Client: A tyrosine on one of the target's helices sits amid the site, between a strand and a loop-borne leucine. The target is a dual specificity protein phosphatase family protein from Synechococcales, or possibly one domain of it.

Target: MITISAFPISWVLVQDLALGPAPVASRHLNRLEAEGITAVLSLCSTEEKAAPPDLEERFHCRRLVLPDHRSQAALSIGQLEQALAALAELRSHGPVFVHCVAAIERSPLVCLAWLMREHGLSRQNALDYMLQVHPGTGPTAAHLMLLTQLSHTAPAGLKIA

Starting design, a 63-residue minibinder: MTQREFNEEYMHTMLDLLDFRAAHPEEGERHFQRVEKAHQANDVEEFLRARAAFYKALRRAAQ

Predicted structure:
């Protein structure tokens, strides 16, 4: 668990995409603003981690809850594509912070997919890069297998941004 | 150099650097750290110096 005083923000690409744990206090939002972040993509439910009440007033926000290890349903390629589409929409407003609860499984997975799609990294190179910029990166074997289904471009019929 | 241009050049460099580190772990790690640190500091001038040093190493390794 990350304490309020230890709200780490990991930049995947500075001034573009960052990740970290769920913000739970307004001072975490102050940190995000000080870093130049303008948008937040939340991958966990508010039941998992309550959001600060001022989140949606201060940031461009999307909440797209992805299954975690407690869910009966596995994360699907369609959900991953939806997360990438939401990320693309939010990035039109400026730098984006993507989070789940602890930034171990779901938000690193979305960042891996983003690196593969947007920057052409192989799956292994994306994982190697994420481990360096965000050492807590720990997607499951199922997550890594899911990445093999990712196309180099967004599906033609899926346009959200 | 705009931020977008910097990030694009950085990622192009990292594509080559990740492959180089796989083949040359110790030297590759040193270049990786320097390039990544420059990017995290948003320091274009240091990035360009680190990039030049890396590509010199890459050319020598190819000889």
């Amino acid at each position: 668990m990350i304490t309020i005083s230890a709200f780490p923000i990991s930049w995947v690409l500075v001034q573009d995409l960052a990740l970290g744990p769920a913000p739970v206090a307004s001072r975490h939002l102050n940190r995000l603003e000080a870093e130049g972040i303008t948008a937040v993509l939340s991958l966990c439910s508010t039941e998992e981690k309550a959001a600060p009440p001022d989140l949606e007033e201060r940031f461009h926000c999307r909440r797209l809850v992805l299954p975690d290890h407690r869910s009966q349903a596995a994360l699907s390629i369609g959900q991953l594509e939806q997360a990438l589409a939401a990320l693309a929409e939010l990035r039109s407003h400026g730098p984006v912070f993507v989070h789940c609860v602890a930034a171990i499984e779901r938000s690193p997975l979305v960042c891996l997919a983003w690196l593969m799609r947007e920057h052409g990294l192989s799956r292994q190179n994306a994982l190697d890069y994420m481990l360096q910029v965000h050492p807590g990166t720990g997607p499951t074997a199922a997550h890594l297998m899911l990445l093999t289904q990712l196309s180099h471009t967004a599906p033609a019929g899926l346009k959200i941004a | 150099m705009t931020q977008r241009e910097f990030n694009e050049e950085y990622m192009h460099t990292m594509l080559d650097l990740l492959d180089f580190r796989a083949a040359h772990p110790e030297e590759g790690e040193r270049h990786f750290q320097r390039v990544e640190k420059a990017h995290q500091a948003n320091d274009v001038e240091e990035f360009l110096r680190a990039r030049a040093a890396f590509y010199k190493a890459l050319r020598r390794a190819a000889q």

Consultant: That is Tyr129. The binder's first helix lies against it and the target's Leu13, His119 and Leu121, while its second reaches Trp11, Val14, Gln132 and Val133. All structures and binding changes here are computed predictions, with nothing measured.

Client: The binder's Asn42, in a loop, rests against the target's Val14. How does N42D compare with the starting design?

Consultant: It is predicted to bind far worse. Asp42 holds no steady contact, though the binder's Leu18 picks up the target's Asp128. A charge probably suits the greasy valine less than a neutral amide does.

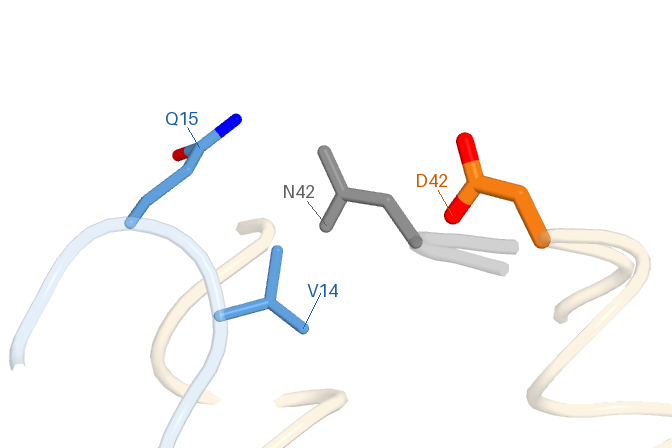
N42D near the target's Val14 and Gln15, with the old side chain gray, the new one orange and target residues blue. The close-ups each come from a single predicted structure, whose polar contacts are dashed; some don't hold up in repeat predictions, and the text doesn't count them.

Client: Leu18, on the binder's first helix, touches the target's Asn125. Does L18F improve or worsen binding?

Consultant: It improves predicted binding and becomes the running best. Phe18 reaches Leu121 and Tyr129 as well as Asn125, so the larger ring seems to cover surface that leucine leaves open. The binder's Gln33 also gains a hydrogen bond to the target's Gln132, and Glu36 settles against that same glutamine.

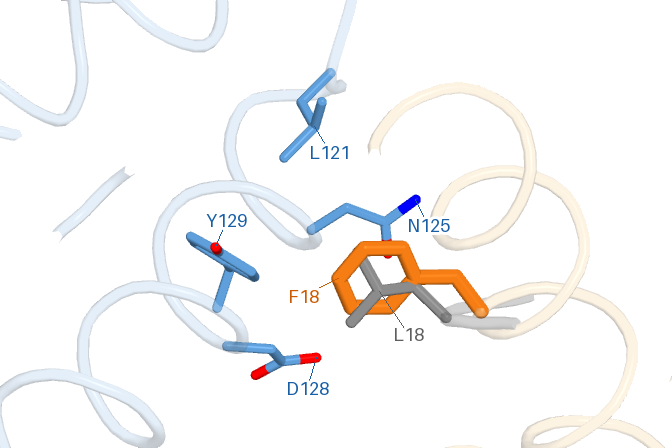
L18F with the target's Leu121, Asn125, Asp128 and Tyr129.

Client: Glu8, on the same helix, has no lasting contact with the target. What's the verdict on E8R?

Consultant: Unfavourable, with much weaker predicted binding than the running best. The model cannot place this variant with confidence. The contacts don't explain it, although the charge reversal might disturb the binder's own helix.

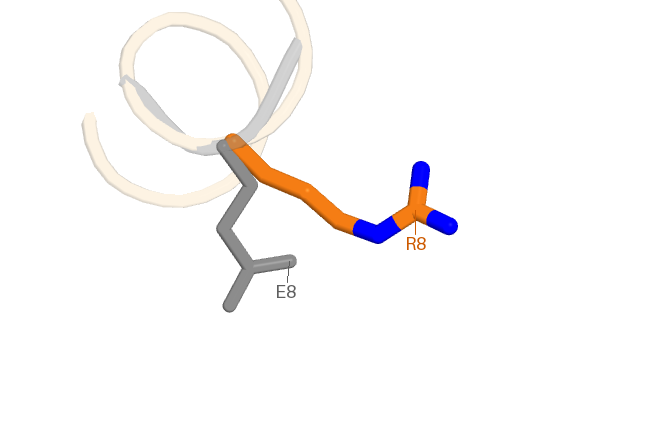
E8R laid onto the earlier design's pose, with no target residue close enough to draw.

Client: His39, on the binder's second helix, lies against the target's Leu13 and Val14 and now hydrogen-bonds to the Val14 backbone. Is H39L worth pursuing?

Consultant: No, it is expected to bind far worse, and no reliable pose emerges. Leucine might seem suited to those hydrophobic neighbours, but it lacks both the flat ring and the nitrogen that can bond to the backbone.

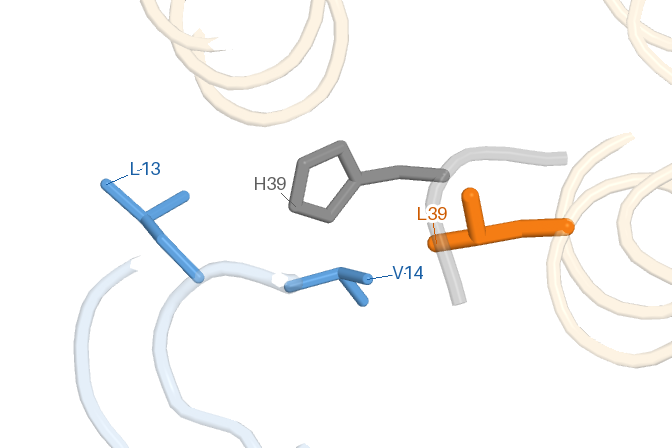
H39L with the target's Leu13 and Val14.

Client: The binder's Met14, on the first helix, leans on the target's Tyr129. Is M14F enhancing, neutral or detrimental?

Consultant: Detrimental, by prediction. Phe14 keeps Tyr129 and adds Gln132, so an extra contact need not help. Flexible methionine may fit against the tyrosine better than a rigid ring.

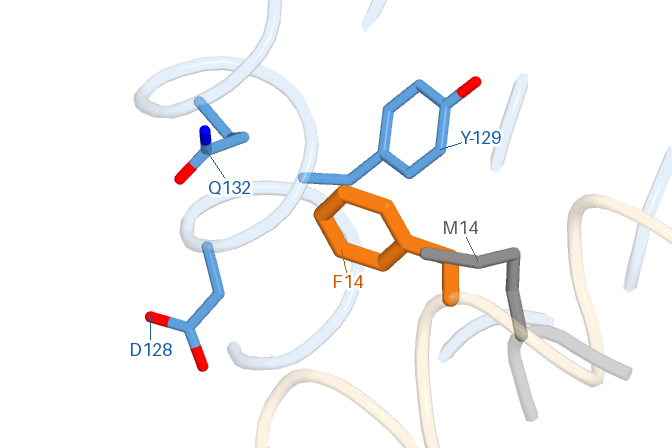
M14F with the target's Asp128, Tyr129 and Gln132.

Client: Next along that helix, Leu15 touches the target's Leu121. Does L15K bind better than the running best?

Consultant: Yes, modelled binding improves, and it joins L18F in the running best. Lys15 still meets Leu121 and adds a hydrogen bond to the backbone of His119. Its carbon chain likely stands in for leucine while its amine reaches a carbonyl. The binder's Glu36 also gains a hydrogen bond to Gln132.

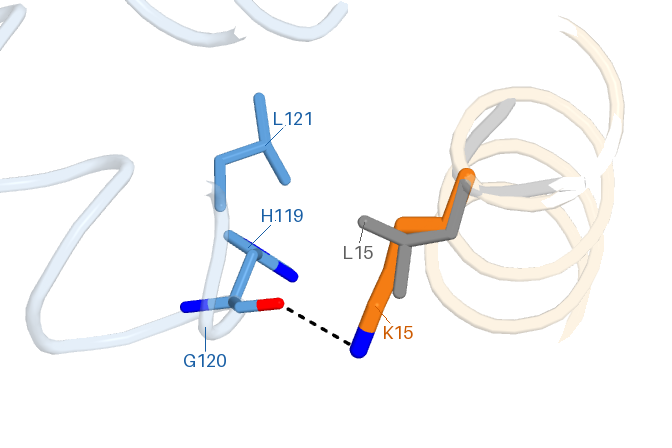
L15K with the target's His119, Gly120 and Leu121.

Client: So Glu36, on the second helix, both touches and bonds to the target's Gln132. How does E36T compare?

Consultant: It is predicted to bind comparably, so the running best stands. Thr36 only grazes Gln132, while the binder's Phe18 regains a contact with Leu121 that comes and goes. The glutamate's hydrogen bond seems to contribute little.

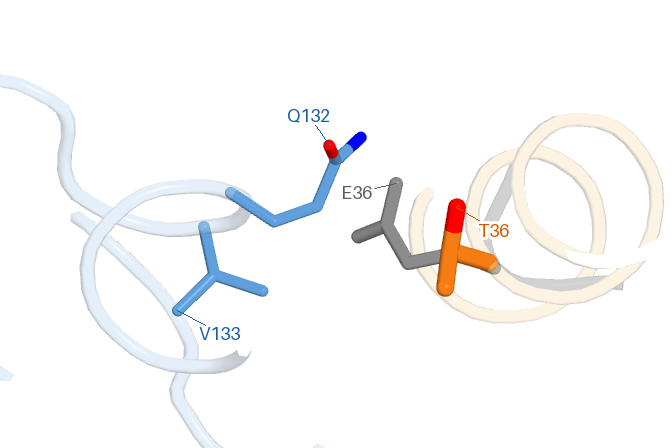
E36T with the target's Gln132 and Val133.

Client: Does H39I, replacing the histidine that meets the target's Leu13 and Val14, help or hurt?

Consultant: It hurts predicted binding badly. Ile39 scarcely reaches Val14, and the binder loses hydrogen bonds elsewhere: Lys15 to His119, Gln33 to Gln132 and Gln40 to Trp11. That spread suggests the histidine helps seat the whole binder.

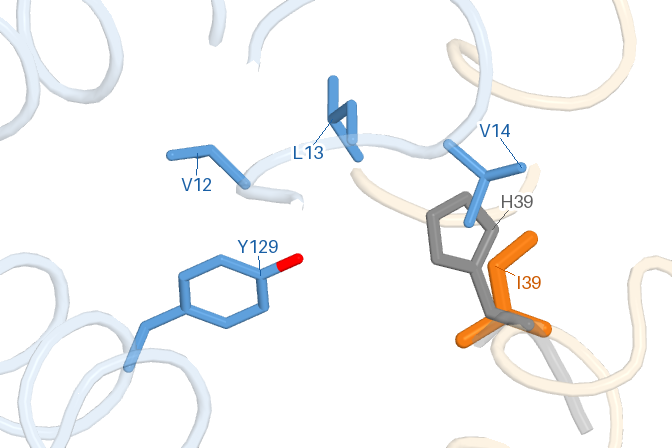
H39I with the target's Val12, Leu13, Val14 and Tyr129.

Client: The binder's Phe18 lies against the target's Asn125 and Tyr129. What's the verdict on F18Y?

Consultant: Neutral in the predictions, so Phe18 stays. Tyr18 touches Asn125 and Asp128, and hydrogen-bonds to Asp128 and the backbones of Asn125 and Tyr129. Those bonds may merely repay the cost of taking polar groups away from water.

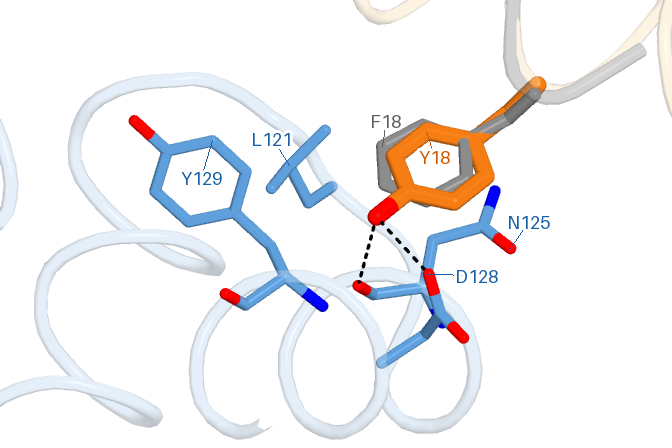
F18Y with the target's Leu121, Asn125, Asp128 and Tyr129.

Client: H39D puts an acid where the binder's histidine bonds to the target's Val14 backbone. Is it worth pursuing?

Consultant: No, computed binding is far weaker. Asp39 only brushes Leu13, Val14 and Tyr129. Polarity alone apparently won't do: aspartate is shorter, cannot ordinarily donate a hydrogen bond and brings charge to a hydrophobic patch.

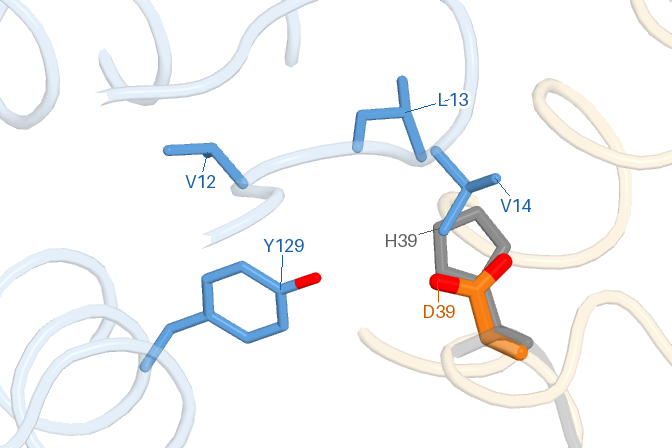
H39D with the target's Val12, Leu13, Val14 and Tyr129.

Client: E36A trims the binder's glutamate, with its bond to the target's Gln132, to a methyl group. How would you classify it?

Consultant: Neutral for predicted affinity, and it isn't kept. Ala36 hardly meets Gln132, which supports the idea that this side chain is dispensable.

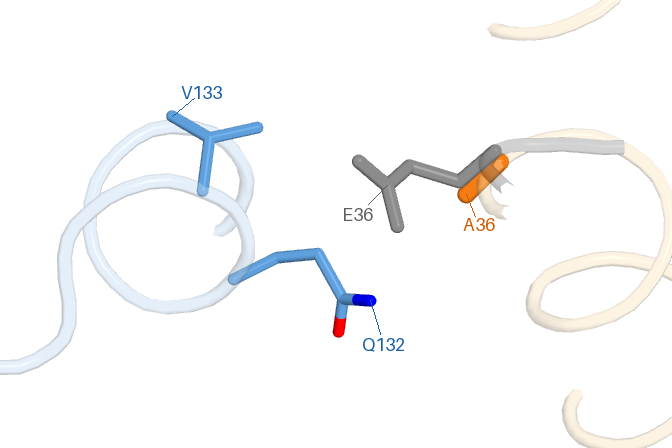
E36A with the target's Gln132 and Val133.

Client: The binder's Lys15 touches the target's Leu121 and bonds to the His119 backbone. Does K15R improve on it?

Consultant: No, predicted binding is on a par, and lysine remains. Arg15 makes the same contacts, and Phe18 again touches Leu121. A long chain ending in a positively charged donor seems to serve in either form.

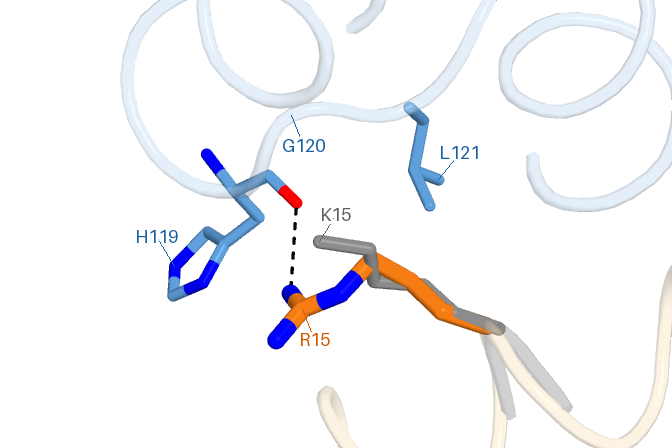
K15R with the target's His119, Gly120 and Leu121.

Client: Asn7, on the binder's first helix, sits against the target's Leu13 and hydrogen-bonds to the Val14 backbone. How does N7Q compare with the running best?

Consultant: It is predicted to bind far worse, and the pose shifts. Gln7 looks well connected, touching Leu13 and Val14 and bonding to Tyr129 and the backbones of Trp11, Val12 and Val14. The binder's Arg4 even gains a salt bridge to Asp16, while Met11 reaches Tyr129 and Lys15 reaches Asn125. But the binder's Gln3 leaves Gln15, and Tyr10 loses both Leu13 and its bond to Tyr129. The extra methylene probably pushes the helix out of its better position.

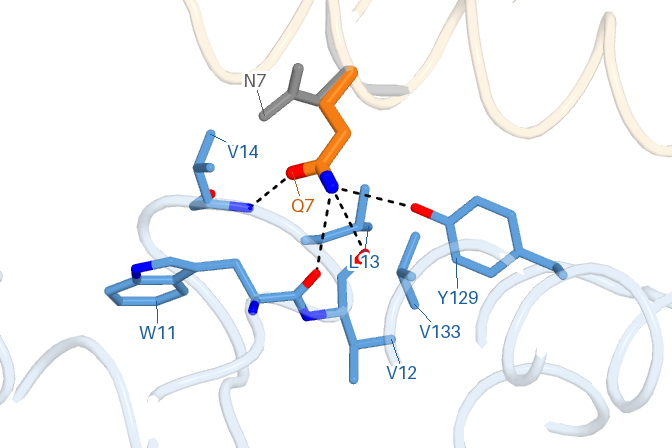
N7Q, with the old binder laid onto the new pose, beside the target's Trp11, Val12, Leu13, Val14, Tyr129 and Val133.

Client: A turn further on, the binder's Met11 spans the target's Leu13, His119 and Leu121. Does M11T improve or worsen binding?

Consultant: It worsens it greatly in the model. The binder adopts a different pose, with Thr11 against Tyr129 and Gln132. A short, polar side chain presumably cannot fill the space where methionine anchors the helix.

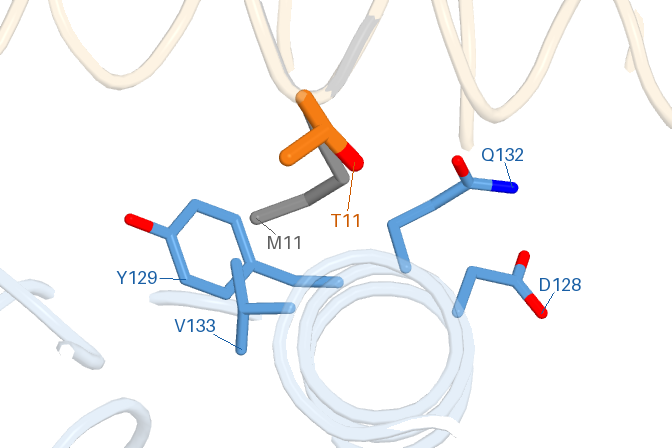
M11T, with the old binder laid onto the new pose, beside the target's Asp128, Tyr129, Gln132 and Val133.

Client: Met14 still rests on the target's Tyr129. What's the verdict on M14F now that the binder carries Lys15?

Consultant: Unfavourable again, with weaker predicted binding. Phe14 contacts only Tyr129 this time, while the binder's Phe18 gains Leu121 and Glu36 gains Val133. No lost contact explains the decline, but seeing it in both backgrounds points to the ring's shape.

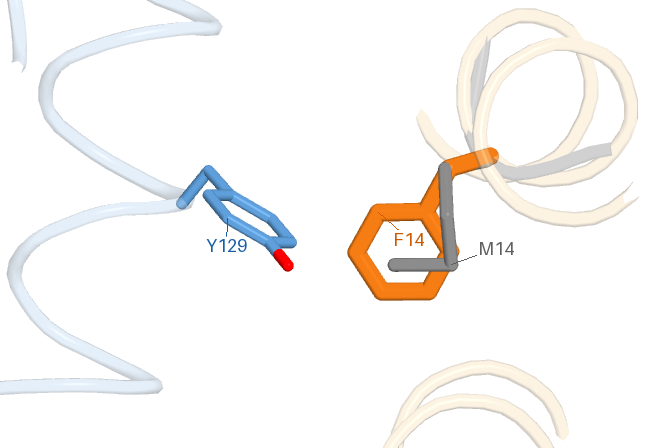
M14F with the target's Tyr129.

Client: E36I sets a hydrophobic side chain where the binder's glutamate bonds to the target's Gln132. Is it worth pursuing?

Consultant: Not for binding, which is predicted to stay about the same. Ile36 lies against Gln132 without the hydrogen bond. With threonine and alanine also tolerated, this position looks permissive.

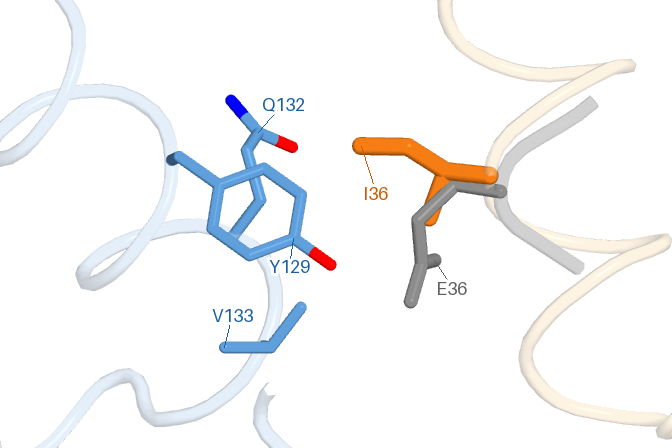
E36I with the target's Tyr129, Gln132 and Val133.

Client: And H39V, at the binder's contact with the target's Leu13 and Val14: enhancing, neutral or detrimental?

Consultant: Strongly detrimental, by prediction. Val39 keeps no stable contact and the pose moves. The binder's Tyr10 loses its bond to Tyr129, Met14 leaves that tyrosine, and Met11 trades Leu121 for it. Arg4 also ends up near the target's like-charged Arg91. As with the other replacements, histidine's combination of shape and bonding seems to be missed.

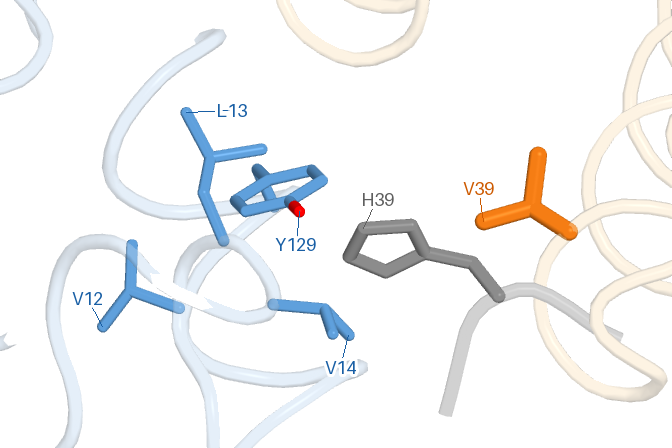
H39V with the target's Val12, Leu13, Val14 and Tyr129.

Client: Which design comes out best overall?

Consultant: The one carrying L18F/L15K, which has a confidently modelled interface and is predicted to bind far better than the start.

Final design: MTQREFNEEYMHTMKDLFDFRAAHPEEGERHFQRVEKAHQANDVEEFLRARAAFYKALRRAAQ

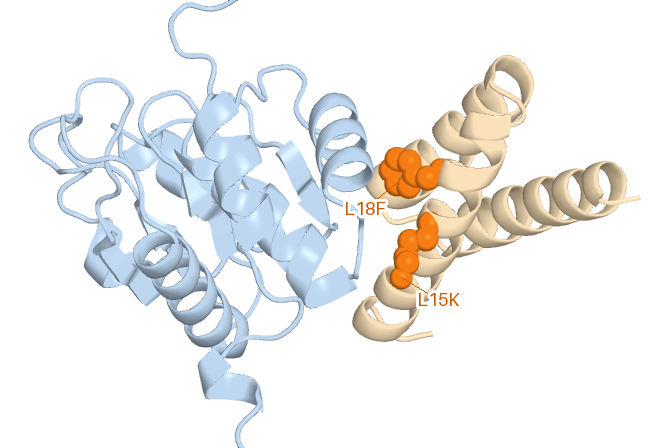
The final complex, with the target pale blue, the binder pale orange and the side chains that differ from the start as orange spheres.

Client: What does this target want from a binder?

Consultant: The predictions favor keeping the binder's Asn7 and His39, which both cover the target's Leu13 and bond to the Val14 backbone, with neutral Asn42 alongside. They favor a long hydrophobic Met11 among Leu13, His119 and Leu121, and a flexible Met14 against Tyr129. The binder's Tyr10 also bonds to that tyrosine, though no mutation tests it.

The modelled gains come from an aromatic ring at binder position 18, over Asn125 and Tyr129, and a long basic side chain at 15, reaching the His119 backbone. Position 36 accepts varied side chains.

The predictions argue against aliphatic or acidic replacements for His39, aspartate at 42, glutamine at 7, threonine at 11, phenylalanine at 14 and arginine at 8. Nor do they reward extra contacts that come at the cost of the original pose.